# Designing a minibinder for an HpcH/HpaI aldolase domain

A phenylalanine on one of the target's helices is the landmark of this site, offering an aromatic surface beside a strand with backbone groups available for pairing. The target is a bacterial HpcH/HpaI aldolase/citrate lyase domain-containing protein, and the binder has 63 residues. All structures and binding effects here are computed, not measured.

Target: MEIRIERSSLIMPVNVSRFVERAWTRGVEQITLVLEDSVAPNQKEDARKLVKEAIGIAARGGASISVRINKDNIEKVLKASIWPGLYGILMTKVESVEEVQLADKFIGDLERERGIGKGTIKIKPLIESAIGVWNAFSIATASERICQFGDVAAGHNSRFRN

Starting binder: MKLHFKSIEFEDSEGNPMANVFLSDDPEKLKDPLNEGPPSVLFSSKEYRDAFLEILREIIKKQ

Computed backbone of the complex, before any changes:
């Protein structure tokens, strides 16, 4: 009988403080804070104001922290999301190389502005359309930031042997 | 250059089925891709992943 350790992750809206405050106590490897899809339209501006604090709270247990974003208003969203302690950005509905390259540029500017090492923040593109599928090979190679997150979303690779 | 790939299926933390595809010109990096870190993309469904694999296989045939 082999001993298995499951990788674990949590996903939650950034603006539900009771979830964010409890997340780090669960001992999970990754926490994803959702800025757009599970946040009501009239709450999105207020949710963006919470991201910096939420990253700090969620990281207390040692988990890798990512923020899930839509590509609408990408500059404003990234400005709200890129802070020290962030591991990466999950970009939803990616359909083109240009979308990734634009995000790459803004992230690089924010890394410089906010004292984060160049290339630290990673990008994971989520493909969820036929156009995205058609372009997925080019998208996968569009940025050096796209190499894996330590890719906890895949759910199987365990570091229990450390 | 020979392109290789590997796909892993999983569920996200909400139970939604998802899949990824790792890409590499070095098949050794695909034996333990989460540790080796080859580029990957994430698909919101197995159907989107399968559609991409059909495209990818055509790309590989032309090498």
């Amino acid at each position: 009988m082999e001993i298995r350790i499951e990788r674990s992750s949590l996903i939650m809206p950034v603006n539900v403080s009771r979830f964010v405050e409890r997340a780090w106590t669960r001992g999970v490897e990754q926490i994803t804070l959702v800025l757009e899809d599970s946040v009501a339209p009239n709450q999105k501006e207020d949710a963006r104001k919470l991201v910096k604090e939420a990253i700090g709270i969620a990281a207390r247990g040692g988990a890798s922290i990512s923020v899930r974003i839509n590509k609408d208003n990408i500059e404003k969203v990234l400005k709200a999301s890129i802070w020290p302690g962030l591991y990466g950005i999950l970009m939803t509905k990616v359909e083109s190389v240009e979308e990734v390259q634009l995000a790459d540029k803004f992230i690089g500017d924010l890394e410089r502005e906010r004292g984060i090492g160049k290339g630290t923040i990673k990008i994971k593109p989520l493909i969820e359309s036929a156009i995205g599928v058609w372009n997925a090979f080019s998208i996968a190679t569009a940025s050096e930031r796209i190499c894996q997150f330590g890719d906890v979303a895949a759910g199987h690779n365990s570091r229990f042997r450390n | 250059m020979k392109l290789h790939f590997k796909s892993i299926e999983f569920e996200d933390s909400e139970g939604n089925p998802m899949a990824n595809v790792f890409l590499s010109d070095d098949p050794e990096k695909l034996k333990d891709p989460l540790n080796e870190g080859p580029p990957s993309v994430l698909f919101s469904s197995k159907e989107y992943r399968d559609a991409f694999l059909e495209i990818l296989r055509e790309i590989i045939k032309k090498q």

The binder's third strand pairs with the target's Pro125 and Ile127, while its second helix covers the target's Val133, Trp134, Ala136 and Phe137, the landmark residue. Each step changes the binder and is compared with the baseline, the best design so far.

## 1. E9H/F10Y/L23V

E9H/F10Y/L23V is predicted to bind much more weakly. On the binder's first strand, Glu9 grazes the target's His156 and Phe10 packs against its Ala153 and Ala154; on the second, Leu23 meets the target's Phe137. A hydroxyl among methyl groups or a shorter reach to Phe137 could hurt, but the variant has no reliable pose to inspect.

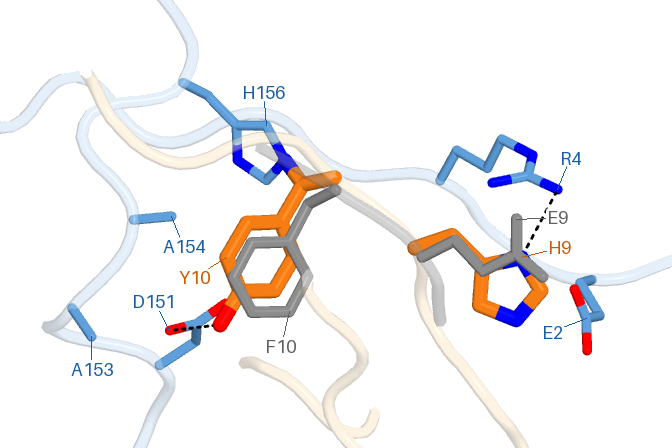
F10Y and E9H near the target's Ala153, Ala154 and His156, with old side chains gray, new ones orange and target residues blue. The close-ups each come from a single predicted structure, whose polar contacts are dashed; some don't hold up in repeat predictions, and the text doesn't count them.

## 2. S13A/N20E

The calculation favors S13A/N20E, which becomes the baseline. In a binder loop, Ala13 packs against the target's Ile11, which serine only brushed. On the second strand, Glu20 replaces a faint contact with the target's Ala154 with a salt bridge to its Lys124. Both suit their partners chemically, though the pose also shifts, so neither can claim the gain alone.

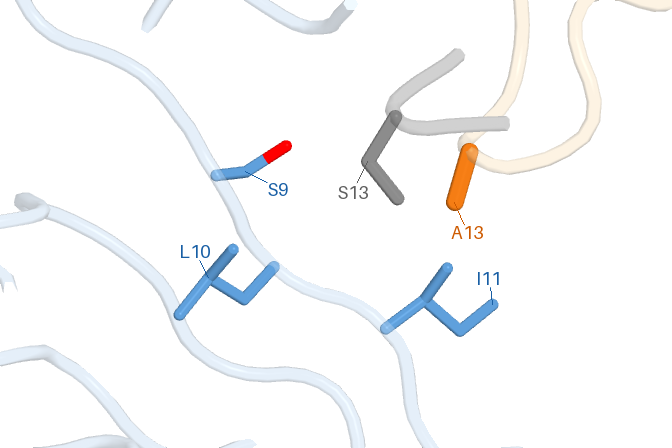
S13A beside the target's Ser9, Leu10 and Ile11.

## 3. L3M/Y48F

L3M/Y48F is strongly disfavored. The baseline's Leu3, in a loop, rests on the target's Phe137. Its helical Tyr48 packs against the target's Glu128, Ser129 and Val133 and hydrogen-bonds to the Glu128 backbone. Phenylalanine lacks the hydroxyl for that bond, a plausible cost, although no dependable pose emerges.

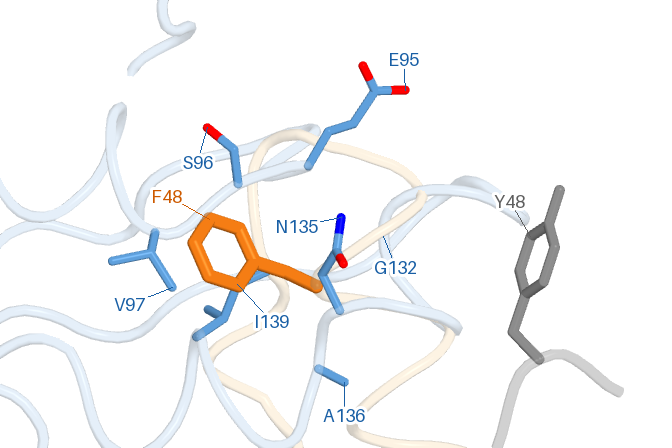
Y48F laid onto the earlier pose, with the target's Gly132, Asn135, Ala136 and Ile139.

## 4. L34G/L42A/I55L

Weaker binding is predicted for L34G/L42A/I55L. Loop residue 34 loses the target's Phe160 and only skims Gln148 and Asp151. On the third strand, Ala42 keeps its backbone bonds and its contact with the target's Leu126, but misses Lys124. In the helix, Leu55 retains the target's Trp134 and loses Val133. Thinner packing probably explains the decline, since the strand pairing survives.

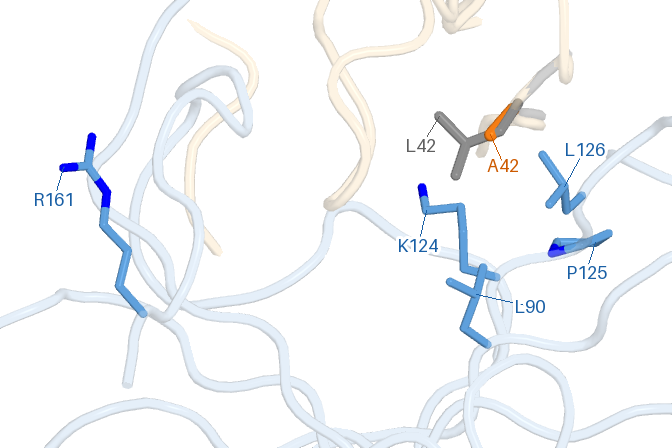
L42A with the target's Lys124, Pro125 and Leu126.

## 5. V41K/L42Y/S44K

The calculation strongly disfavors V41K/L42Y/S44K and finds no convincing pose. The baseline's Val41 sits against the target's Pro125, Ile127 and Ala140, while Leu42 and Ser44 supply backbone hydrogen bonds. Lysine at 41 would put a charge in a nonpolar patch, and the bulkier residues at 42 and 44 may crowd the paired strands.

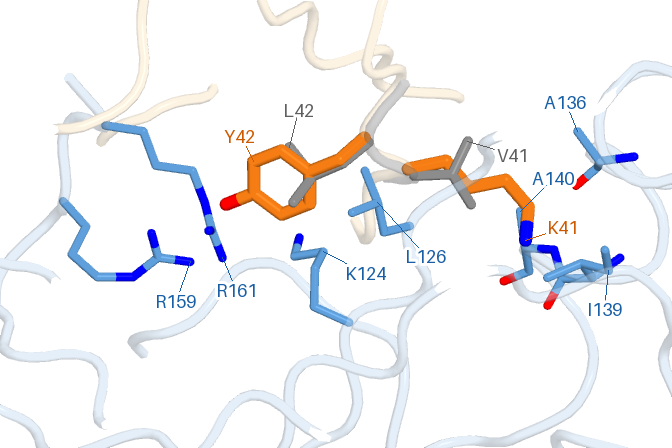
V41K and L42Y laid onto the earlier pose, near the target's Lys124, Leu126 and Ala140.

## 6. F10Y/L23Y/Y48F

F10Y/L23Y/Y48F is predicted to bind far more weakly, with no trustworthy pose. The baseline's Phe10 has no stable target contact, but Leu23 packs on the target's Phe137 and Tyr48 bonds to its Glu128 backbone. Losing that hydroxyl is again a suspect, as is fitting a larger, more polar ring at 23.

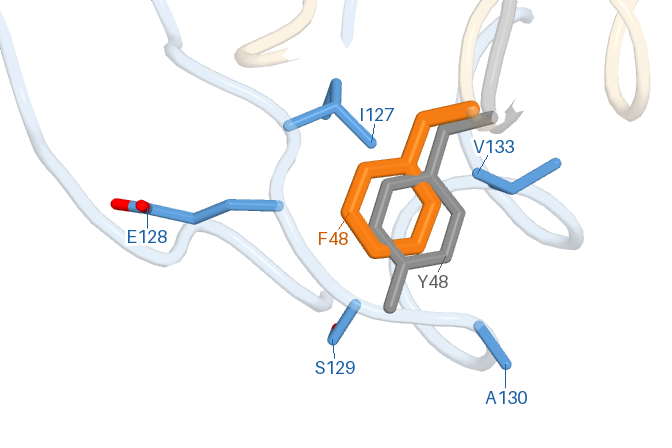
Y48F beside the target's Glu128, Ser129 and Val133.

## 7. E36Y/S44N/L56F

E36Y/S44N/L56F is heavily disfavored. Loop residue 36 loses a glancing contact with the target's Val152, Asn44 preserves serine's contacts with Ile127 and Glu128, and helical Phe56 packs on Phe137, which leucine merely grazed.

However, the pose shifts. The binder gains contacts with the target's Phe149 and Cys147, but its Leu23 leaves Phe137, its Phe43 leaves Val133, and its Ser40 loses a hydrogen bond to Lys124. The larger ring may be displacing the binder from a better fit.

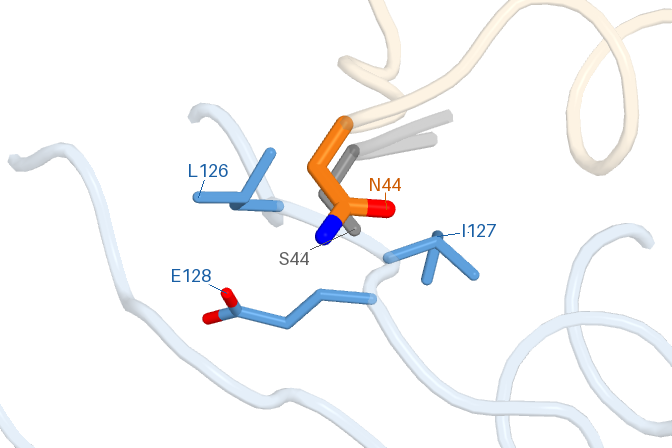
S44N alongside the target's Leu126, Ile127 and Glu128.

## 8. F10Y/E36K/I55V

Much weaker binding is predicted for F10Y/E36K/I55V. Tyr10 gains packing on the target's Ala153 and Ala154, and residue 36 swaps a light touch on Val152 for one on Phe149. Val55, one carbon shorter than isoleucine, no longer holds the target's Val133 or Trp134. That lost hydrophobic cover seems the likeliest cost.

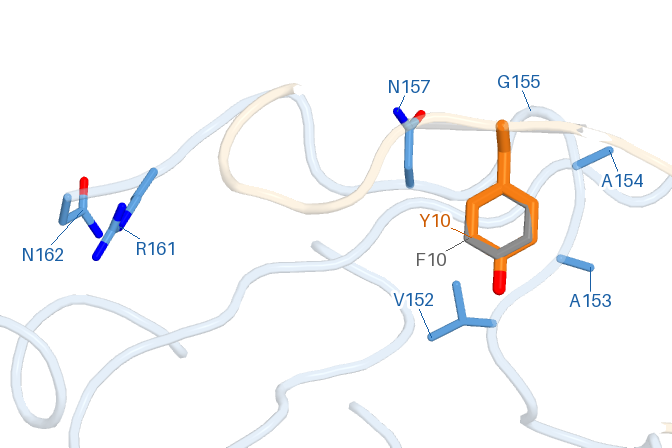
F10Y near the target's Val152, Ala153 and Ala154.

## 9. L34F/E36Y

L34F/E36Y leaves predicted binding about the same, so the baseline stands. Phe34 packs against the target's Arg7 and Gln148 instead of Phe160, and Tyr36 has no lasting contact. This loop apparently tolerates aromatic residues, which also makes E36Y a less likely culprit in step 7.

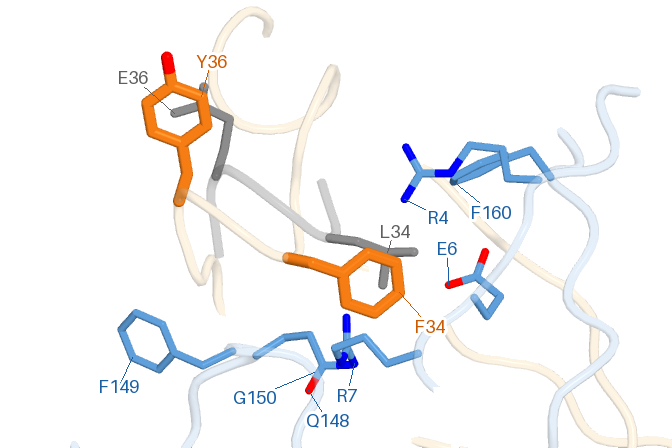
L34F and E36Y with the target's Arg7, Gln148 and Phe160.

## 10. L3T/D12E/R49K

L3T/D12E/R49K is predicted to bind much more tightly and becomes the baseline. Loop residue Glu12 forms a salt bridge with the target's Arg68, where aspartate had no stable partner. Its extra methylene plausibly supplies the reach, though the change is not tested alone. Helical residue 49 stays clear of the target either way. The gain comes despite Thr3 only grazing the target's Phe137 and Ala13 losing Ile11.

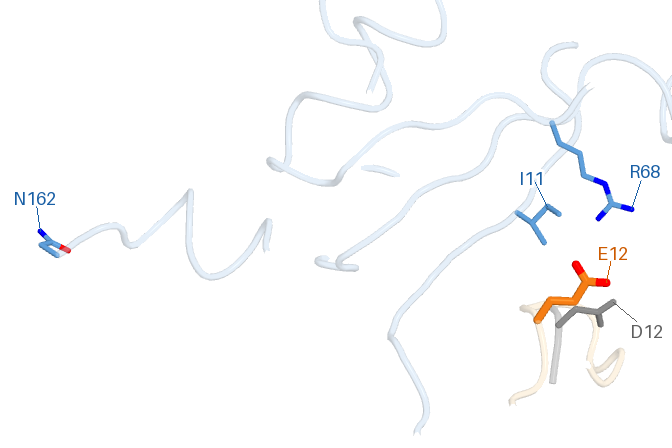
D12E with the target's Arg68 and Ile11.

## 11. N35S/P39I/L56M

The calculation strongly disfavors N35S/P39I/L56M. Loop residue 35 remains marginal, near the target's Gly150. Ile39 packs on the target's Ala140, whereas proline met Cys147, and Met56 keeps leucine's contact with Phe137.

The pose shifts, bringing the binder's Ser40 against Gln148 but pulling its Ile55 off Val133 and its Ile59 off Phe137. Removing proline's backbone constraint may contribute to this loosening of the helix contacts.

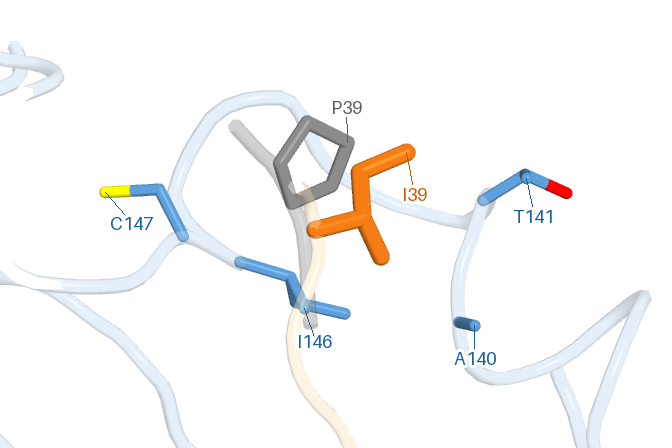
P39I near the target's Ala140, Thr141 and Cys147.

## 12. E11D/L23Y

E11D/L23Y is predicted to bind far more weakly. In the loop, the shorter Asp11 loses glutamate's salt bridge to the target's Arg4. Tyr23 leaves the target's Phe137 to pack on Ala140 and hydrogen-bond to its backbone, and the binder's Ile55 loses Val133. The new bond apparently cannot repay those losses.

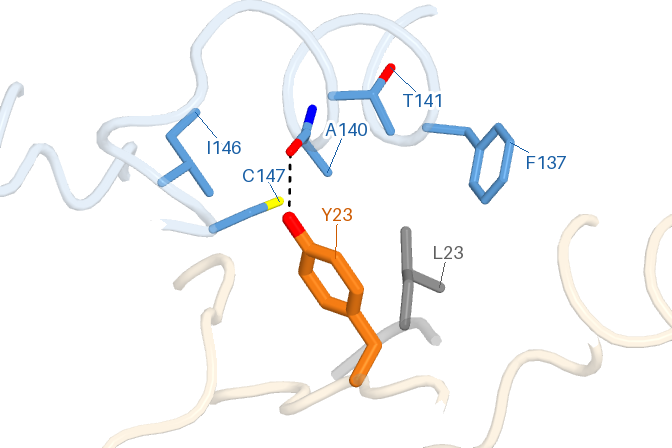
L23Y with the target's Phe137, Ala140 and Thr141.

## 13. P39S/L42P/Y48E

P39S/L42P/Y48E is strongly disfavored and yields no credible pose. Proline at 42 lacks the amide hydrogen that strand pairing uses, so it likely disrupts bonding to the target's Pro125–Ile127 segment. Ser39 removes the ring that met the target's Cys147, and Glu48 replaces an aromatic contact with a negative charge near its Glu128.

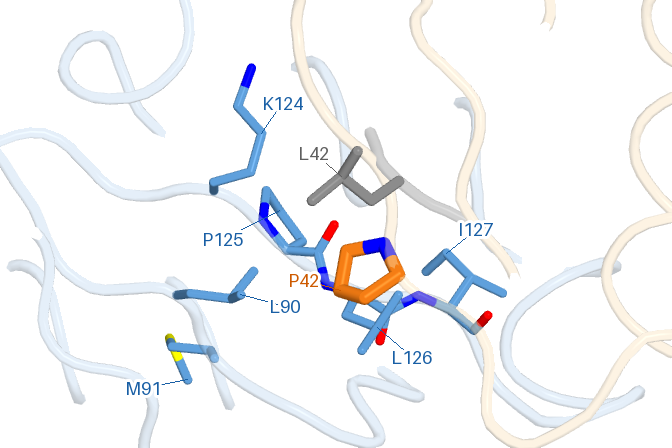
L42P laid onto the earlier pose, beside the target's Pro125, Leu126 and Ile127.

## 14. E11F/P33K/L34A

Predicted binding is much weaker for the loop changes E11F/P33K/L34A, and the pose is uncertain. Phenylalanine cannot reproduce Glu11's salt bridge with the target's Arg4. The baseline's Pro33 has no stable contact and its Leu34 only brushes the target's Arg7 and Asp151, so any cost there may involve loop shape.

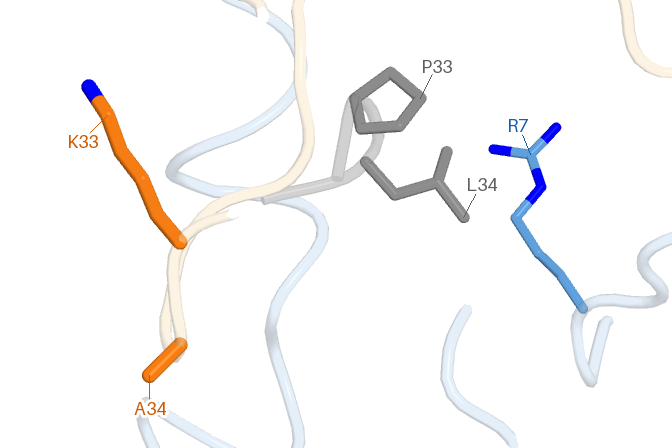
L34A and P33K laid onto the earlier pose, with the target's Arg7.

## 15. E9A/F10Q/V41A

The calculation heavily disfavors E9A/F10Q/V41A, again without a reliable pose. The baseline's Glu9 and Phe10 have little contact with the target, although changing them could unsettle the binder's first strand. Val41 packs against the target's Pro125 and Ala140, and alanine would probably underfill that space.

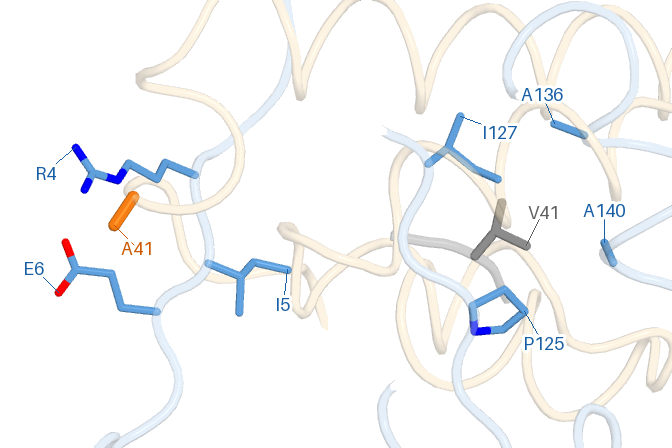
V41A laid onto the earlier pose, near the target's Pro125, Ile127 and Ala140.

## 16. E36G/P38V/S40F

E36G/P38V/S40F is predicted to bind more tightly and is kept. On the third strand, Phe40 trades serine's hydrogen bond to the target's Lys124 for packing across Lys124, Pro125, Ile146, Cys147 and Gln148. Loop residues Gly36 and Val38 touch this area only lightly, while the binder's Pro39 gains the target's Ala140 and Thr141.

The binder's Glu20 and Leu42 both lose Lys124. Broad packing by the new ring plausibly outweighs this, though the loop changes may help.

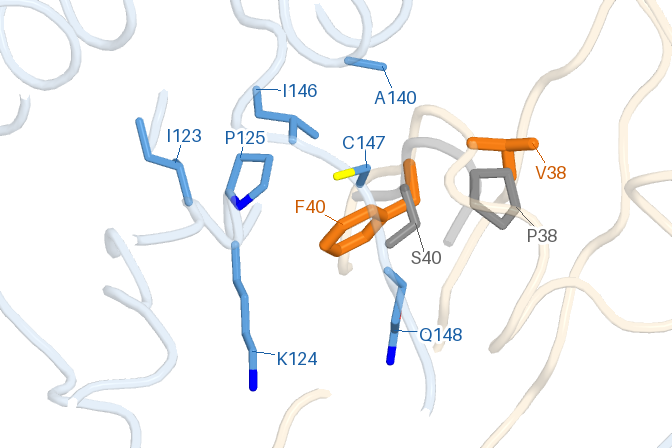
S40F and P38V with the target's Lys124, Pro125, Ile146, Cys147 and Gln148.

## What the predictions favor

The best design carries S13A/N20E, L3T/D12E/R49K and E36G/P38V/S40F. It has a confidently modelled interface and is predicted to bind much more tightly than the start.

Final binder: MKTHFKSIEFEEAEGNPMAEVFLSDDPEKLKDPLNGGVPFVLFSSKEYKDAFLEILREIIKKQ

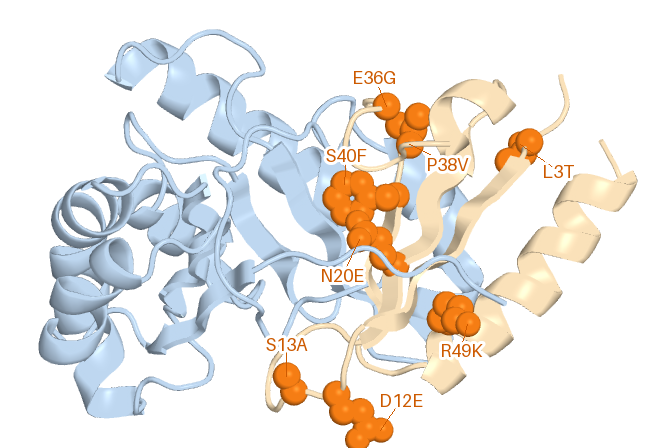
The final complex, with the target pale blue, the binder pale orange and changed side chains as orange spheres.

The predictions favor a paired strand flanked by hydrophobic packing. Binder residues Leu42 and Ser44 supply backbone bonds to the target's Pro125 and Ile127. Beside them, the favored design has an aromatic ring at 40, a compact branched side chain at 41 and proline at 39.

Against the target's helix, the binder's Tyr48 and Ile55 cover Val133, with Ile55 also meeting Trp134. Its Leu23, Phe52, Leu56 and Ile59 surround the target's Phe137.

At the edge, glutamates at binder positions 11 and 12 appear useful for reaching target arginines, though the partners vary. In the final model, Glu11 pairs with the target's Arg161, while Arg68 bonds to the binder's Gly15 backbone instead of Glu12.

Since the changes come in groups, the cautions are inferences: avoid proline in the pairing strand, charge or a smaller residue at 41, replacing Tyr48 or Leu23, shortening Ile55, and new contacts that pull the binder off the target's Val133 and Phe137.